Designing a minibinder against a Rotaria CN hydrolase domain

A tyrosine on a loop stood out in this binding site, much of which was made of hydrophobic strands. It belonged to our target, a CN hydrolase domain-containing protein from Rotaria sp. Silwood1, possibly represented here by a single domain. All structures and binding effects were computed, and would need confirming by experiment.

The target sequence: MNVSLHVGVMICYDREQPESARILMLQGAELILIPNACFLDPIRLAELQVRAFENALVTAMVNYPTPLYNGWSSGYDVDGHLLNTTNNQTGIVMVTFNITRTREYRTTTIFGDAFRRPQRYGDLIRFKKMLDFKATNFYGRNRLF

The starting 66-residue minibinder: GDDDEITVILLVGRRRRDDDGRRRLLLRAFVIRRVPNHPNIKPIVADSDDASLRHYSLHFSDDDDD

Structure prediction before any mutation:
């Protein structure tokens, strides 16, 4: 049996913006991979959990361990429950989920495909001219988009 | 697990530093495989911190012997 998995990737501070995960979800992502490089705290771990929960998809994040950063590579299932984590330690962690359950959940939950009205999202890209939305990333580099 | 399980292996690997022993490169990697024990694995490696959004369709075929 052939299985196709739709995977999104968010890198760097794109993770901090809820719009990033939503764009990937609307493009059909069932799993989002987050290569991360920061010191994680409880609120940022909660962000990872909520991104899975609010978009009805699986998140998996890899963070550098000590001494570069502080680990906490983690994965969350479509309903926001923790699948696995390195905690504050180094190591390899496995995140396992069921793709059939993921797809069923997305058709039945209020966070999934059936209850969203993307036609109402147009206002996210309409903004007043006096707002200064720069085309540079957090590190000062130009982004092409 | 049943035929519909996906495992994502989350790891930080070290690139071999050989010549003068001065540099250690840490790479963030995801290895995605279908369970049970499907030989066809899909590695995704991030070697940069530049923000980007990407979308992939990964296909796991039962007919793949290699």
């Amino acid at each position: 049996m052939n299985v196709s998995l739709h995977v999104g990737v968010m890198i760097c501070y794109d993770r901090e913006q809820p719009e990033s995960a939503r764009i990937l979800m609307l493009q059909g992502a069932e799993l989002i991979l987050i290569p991360n490089a920061c010191f994680l705290d409880p609120i940022r771990l909660a962000e990872l959990q909520v991104r899975a929960f609010e978009n009805a998809l699986v998140t998996a994040m890899v963070n550098y361990p000590t001494p570069l950063y502080n680990g906490w590579s983690s994965g969350y299932d479509v309903d926001g429950h923790l699948l696995n984590t390195t905690n504050n330690q180094t190591g390899i962690v496995m995140v396992t989920f069921n793709i059939t359950r993921t797809r069923e959940y997305r058709t039945t939950t209020i966070f999934g495909d059936a209850f969203r009205r993307p036609q109402r999202y147009g206002d996210l890209i309409r903004f007043k001219k006096m707002l200064d939305f720069k085309a540079t990333n957090f590190y000062g580099r130009n982004r092409l988009f | 697990g049943d035929d519909d399980e996906i495992t994502v292996i989350l790891l930080v690997g070290r690139r071999r530093r050989d010549d003068d022993g001065r540099r250690r490169l840490l790479l963030r990697a995801f290895v995605i495989r279908r369970v049970p024990n499907h030989p066809n694995i899909k590695p995704i490696v991030a070697d940069s911190d530049d923000a980007s959004l990407r979308h992939y369709s990964l296909h796991f075929s039962d007919d793949d012997d290699d």

That tyrosine was target Y64. Nearby, one binder strand paired with the target backbone along V93 to F97, and another along L5 to V9.

Trial 1 made the edits V8T, I9M, L58A and D62R. Binder V8 and L58 had paired with target strands while touching target L31 and V7, respectively; I9 had touched target M94, and D62 target M1. So, this variant versus the starting design: it was predicted to bind more weakly. No reliable pose emerged, perhaps because both paired strands gave up hydrophobic surface.

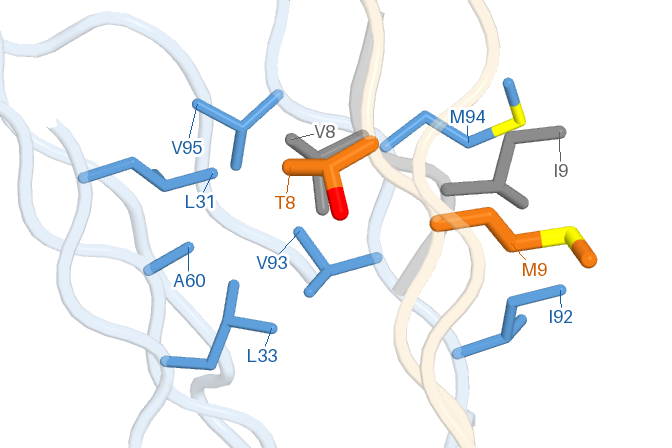
V8T and I9M near target L31, M94 and V95, with old side chains gray, new ones orange and target residues blue. Each close-up shows one of several predicted models, with close polar atoms joined by dashes; the description keeps to bonds found in a majority of the models.

Trial 2 combined E5L, R28K, R34I and F60L. The old residues had touched, in order, target T96, the patch around Y64, V3 and L5. The predicted outcome was a loss of binding. The placement was uncertain, so lost hydrogen bonds from the arginines were only one possible cause.

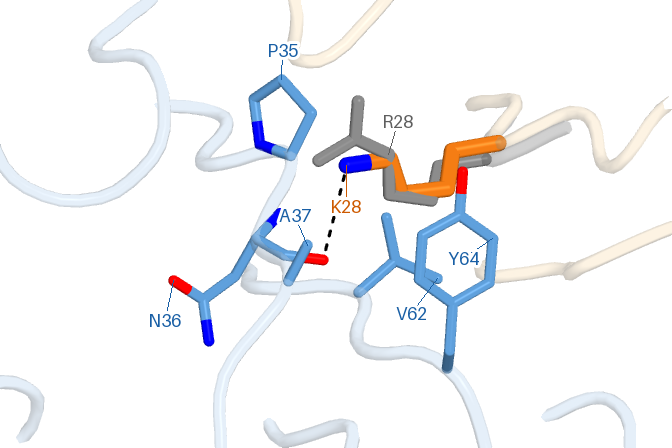
R28K near target P35, N36, V62 and Y64.

Trial 3 brought T7N, V12M, S57L and L58G. Binder T7 and S57 had hydrogen-bonded to target T96 and H6, while V12 had rested on target Y64 and P65, and L58 on target V7. After these edits, the binder was expected to bind far more loosely. It found no convincing pose; asparagine and glycine, both poor strand formers, may have unsettled the pairing.

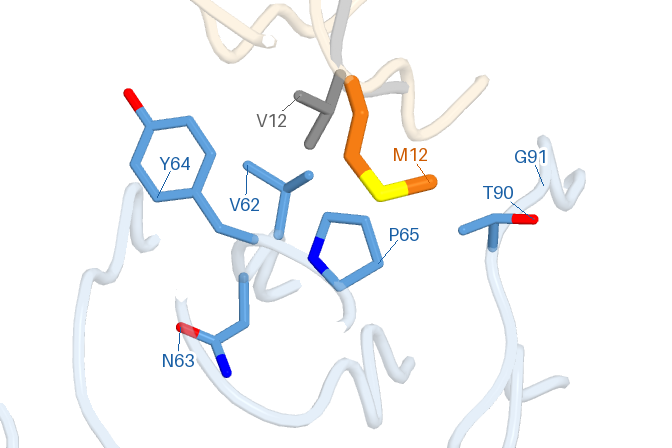
V12M near target Y64 and P65.

Trial 4 introduced L10A, L26G, R28Y and S57T. Binder L10 had reached target V62, S73, S74, V93 and V95. L26 had leaned on target Y64, R28 on target P35, V62 and Y64, and S57 had bonded to target H6. Against the starting design, the variant was predicted to bind tighter, and it became the running best.

Binder Y28 kept the arginine's packing partners and its bond to the target N36 backbone, and also packed against N36. A10 touched less but stayed paired, G26 only grazed target Y64, and T57 kept its bond. An aromatic ring plausibly suited the proline and tyrosine here, though no edit was isolated.

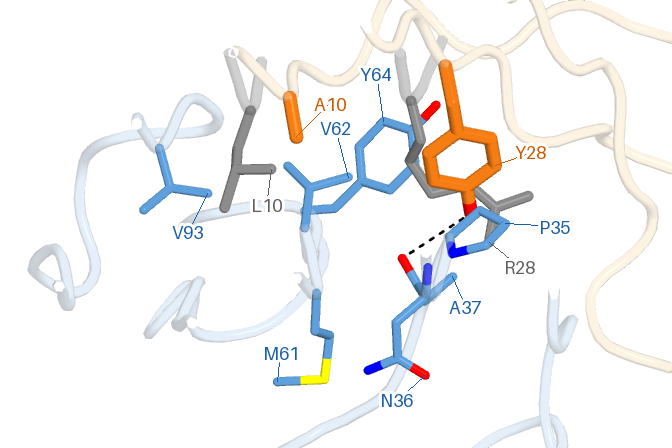
L10A and R28Y near target P35, N36, V62, Y64 and V93.

Trial 5 paired R15P with H55R. Binder R15 had lain against target Y64 and L68, while H55 had only brushed target H6, V7 and Q27. The outcome was a computed gain in binding, and both edits were carried forward. R55 now reached along target Q27, while P15 made little contact. Either the longer polar side chain or a stiffer loop could have helped.

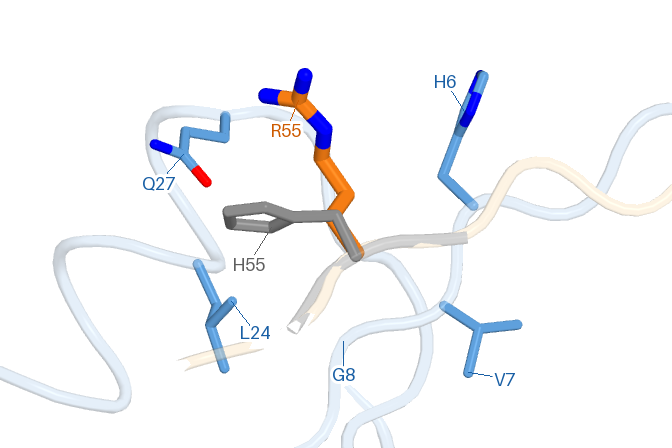
H55R near target H6, V7 and Q27.

Trial 6 tried Y28H and L53I. Binder Y28 had covered target P35, N36, V62 and Y64, and L53 had nestled among target M10, D14, S20, I23 and L24. After these edits, the binder was expected to bind more loosely. H28 stopped packing on target N36, and I53 lost target D14 and S20, suggesting a less complete fit at either site or both.

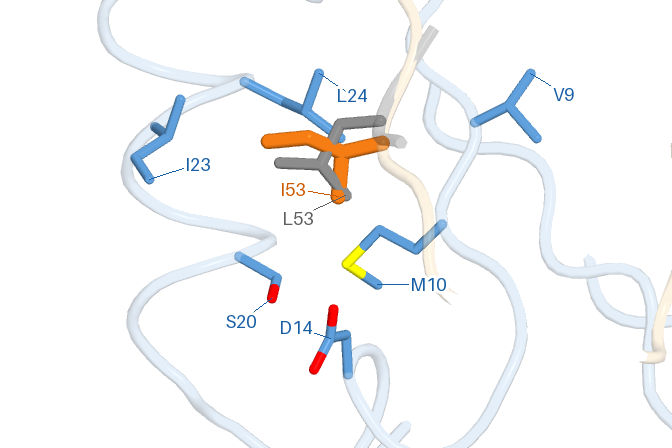
L53I near target M10, D14, S20, I23 and L24.

Trial 7 made F60L alone. Binder F60 had bonded to the backbone of target V3 and packed against target L5. So, F60L versus the running best: the variant was predicted to bind more weakly. Leucine kept those contacts and added packing on target V3, but binder L58 lost target L5. The larger ring may have supported its neighbor better.

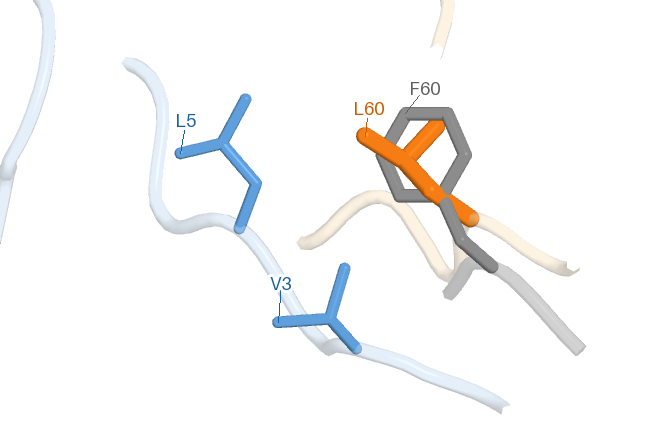
F60L near target V3 and L5.

Trial 8 was V12A. Binder V12 had by now settled against target V62, N63, Y64 and G91, with a backbone bond to G91. The outcome of V12A was a predicted loss of binding. Alanine kept the bond but packed only on target Y64, so a lone methyl group was probably too small for this niche.

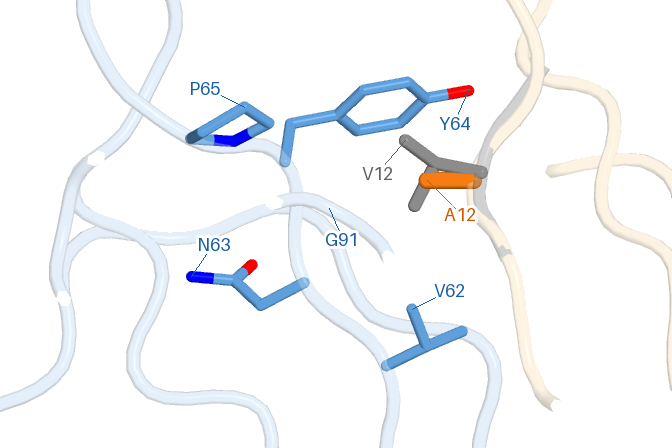
V12A near target V62, N63, Y64 and G91.

Trial 9 combined R54M and Y56N. These binder residues had paired with the backbone of target V9 and V7, respectively, and both had packed on V9. After the edits, the binder was predicted to bind far more loosely. Neither new residue held a steady contact. Backbone bonds can depend on the side chains that hold a strand in place, and this stretch apparently came away.

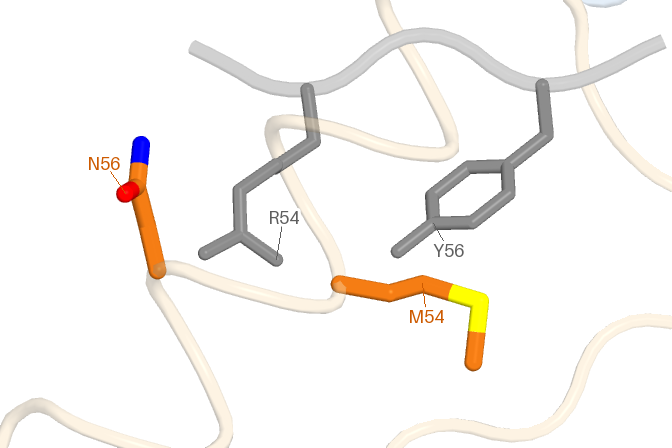
R54M and Y56N, with the old binder laid onto the new pose and no target residue near enough to draw.

Trial 10 made I6M, V8P, V12I and S61A. Binder I6 and V8 had paired with target F97 and V95, V12 had sat by target Y64, and S61 had skimmed target N2. Against the running best, the variant was predicted to bind far more weakly. No dependable pose was found. Proline was the natural suspect, since it lacks the amide hydrogen used in strand pairing, but it was not tested alone.

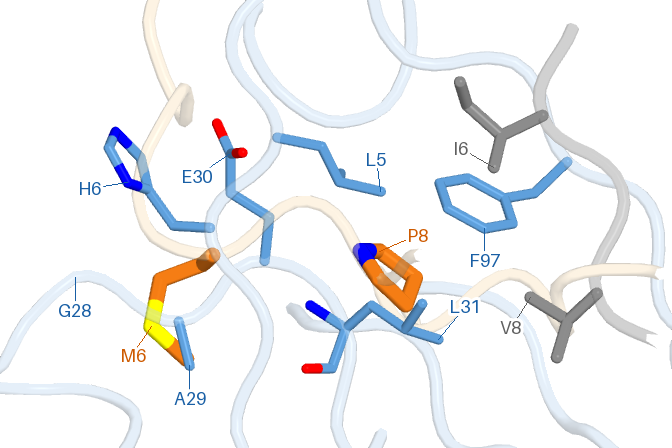
I6M and V8P near target L31 and F97, with the variant laid onto the earlier design's pose.

Trial 11 brought L25M, Y28I, R34K and A51E. Binder L25 had touched target A37 and Y64, Y28 its patch around target N36, and R34 target V3; A51 had no steady partner. The outcome was a modelled loss of binding. M25 traded target A37 for L68, K34 kept its contact, and E51 hardly reached the target. I28 lost both packing and hydrogen bonding to target N36, a plausible cost of removing the ring and hydroxyl.

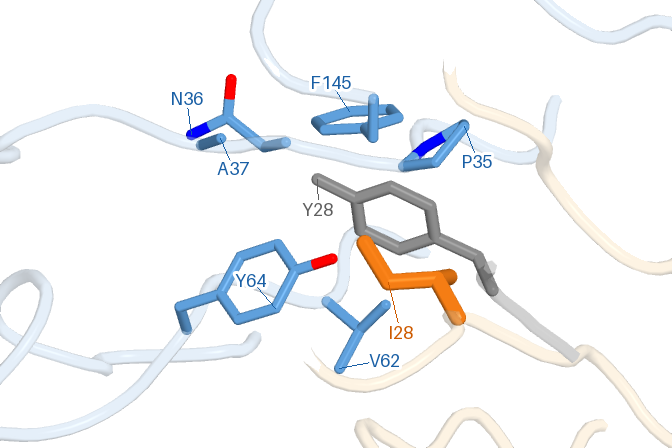
Y28I near target P35, N36, V62 and Y64.

Trial 12 tried L11Y, L25P, I32V and L53I. Binder L11 had touched target I92, L25 target A37 and Y64, and L53 its pocket by target M10; I32 was marginal. After these edits, the binder was expected to bind about as before, and none was kept. Y11 and P25 retained their partners, while I53 again lost target S20. The edits may have been neutral, or may have offset one another.

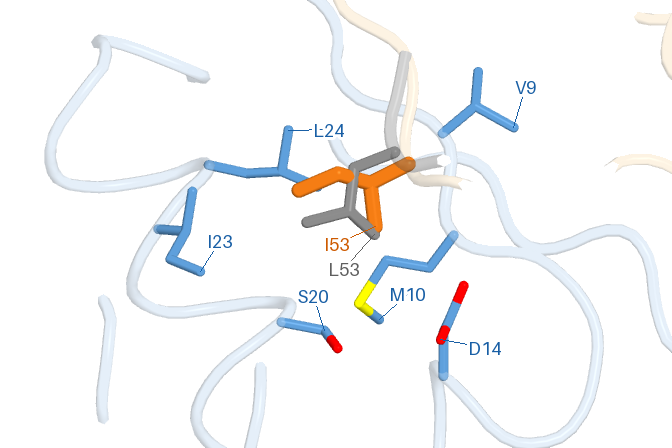
L53I near target M10, D14, S20, I23 and L24.

Trial 13 paired S48D with T57N. Binder S48 had grazed target I11, and T57 had both touched and hydrogen-bonded to target H6. So, this variant versus the running best: it was predicted to bind more weakly. D48 stayed peripheral, while N57 lost the hydrogen bond. A short hydroxyl side chain probably met the histidine better than an amide did.

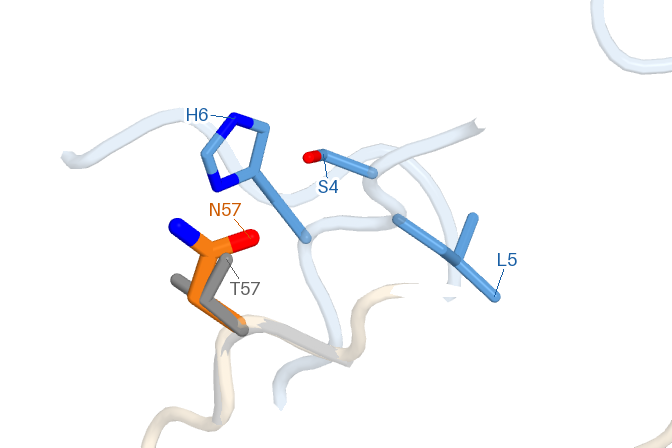
T57N near target S4, L5 and H6.

Trial 14 made I6V, L53V, R55M and F60L. Binder I6 had packed on target F97 and I99, L53 in its pocket, R55 on target Q27, and F60 on target L5. The predicted outcome was a loss of binding. V6 kept its partners and M55 gained hydrophobic ones, but V53 left target S20 and I23 while picking up F145. F60L, already unfavorable alone, may have accounted for part of the loss.

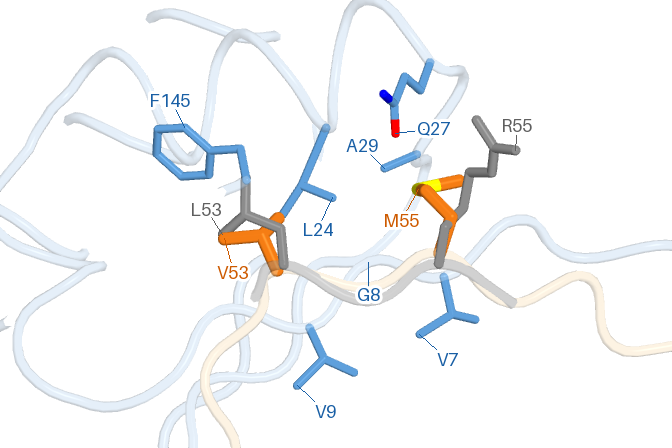
L53V and R55M near target V7, L24, Q27 and F145.

Trial 15 took L25P by itself. Binder L25 had rested in a loop against target A37 and Y64. After L25P, the binder was predicted to bind tighter, and this became the running best. Proline kept both partners and added target L68, while the backbone of binder L27 bonded to target Y64. The ring may have fixed the loop in a useful shape, a benefit that the accompanying edits in trial 12 had presumably masked.

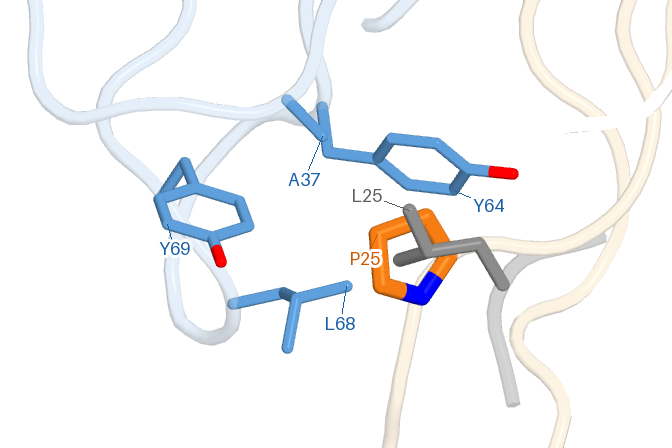
L25P near target A37, Y64 and L68.

Trial 16 was S61P, at a binder loop position with no lasting target contact. Against the running best, the variant was predicted to bind about the same, and it was not kept. P61 found no partner either, which probably explained the indifference.

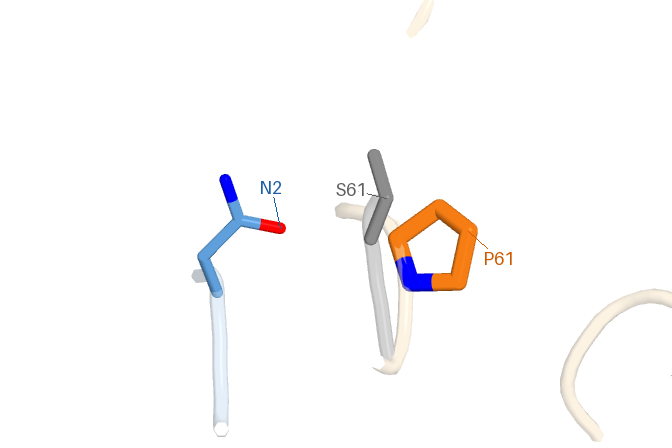
S61P near target N2.

Trial 17 combined E5T, V12W, R34V and T57K. Binder E5 had touched target T96, V12 had filled its niche by target Y64, R34 had brushed target M1 and V3, and T57 had bonded to target H6. The outcome was a large predicted loss of binding. T5 barely made contact, V34 packed more closely, and K57 lost the bond. W12 reached target P65 but gave up N63 and the backbone bond to G91, so its bulk may have displaced the strand's end.

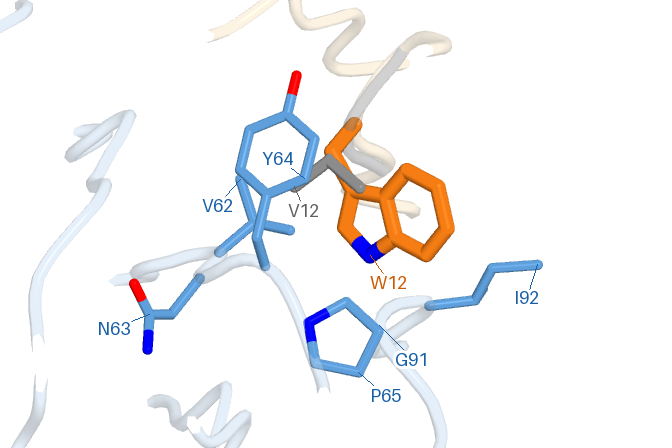
V12W near target N63, Y64, P65 and G91.

Trial 18 made L11I, V12P, A51E and F60L. Binder L11 had touched target I92, V12 had paired with target G91, A51 had grazed target D14, and F60 had covered target V3 and L5. After these edits, the binder was expected to bind more loosely. I11 kept its partner, E51 had none, and L60 no longer packed on target V3. P12 lost the backbone bond, which could have added to the cost of F60L.

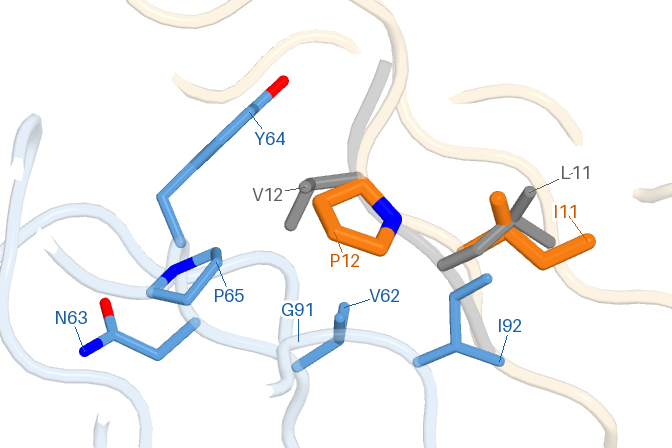
V12P and L11I near target V62, Y64, G91 and I92.

The overall best was the design from trial 15, carrying L10A, R15P, L25P, L26G, R28Y, H55R and S57T. It was predicted to bind far better than the start, with a confidently modelled interface.

Its sequence: GDDDEITVIALVGRPRRDDDGRRRPGLYAFVIRRVPNHPNIKPIVADSDDASLRRYTLHFSDDDDD

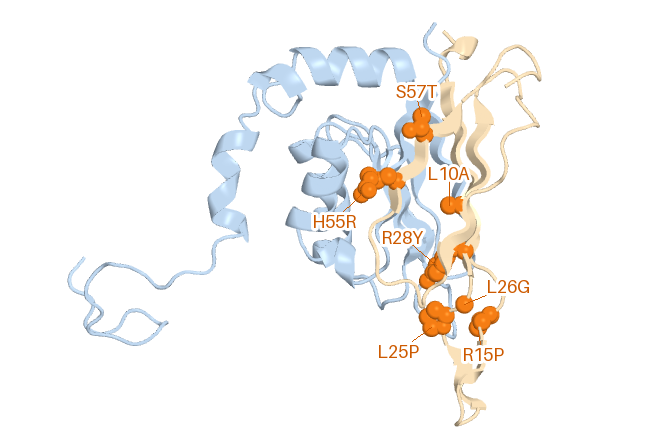
The final complex, with the target pale blue, the binder pale orange and side chains that differ from the start as orange spheres.

So what did this target want? The predictions favored two intact paired strands: binder positions 6 to 12 along target F97 to G91, with hydrophobic side chains at 6, 8 and 9, and positions 54 to 60 along target V9 to V3. Around target Y64, they favored a medium-sized valine at binder position 12, proline in the loop at 25, and tyrosine at 28 reaching target N36. Along the other strand, the favored binder had leucine at 53 and 58, arginine at 55 facing target Q27, tyrosine at 56, a small hydroxyl at 57 for target H6, and phenylalanine at 60.

Single edits supported only the choices at 12, 25 and 60; the rest were inferred from combinations and contacts. The predictions argued against shrinking positions 12 or 60 and, less directly, against tryptophan at 12, replacing R54 and Y56 together, or putting proline, glycine or asparagine into the paired strands.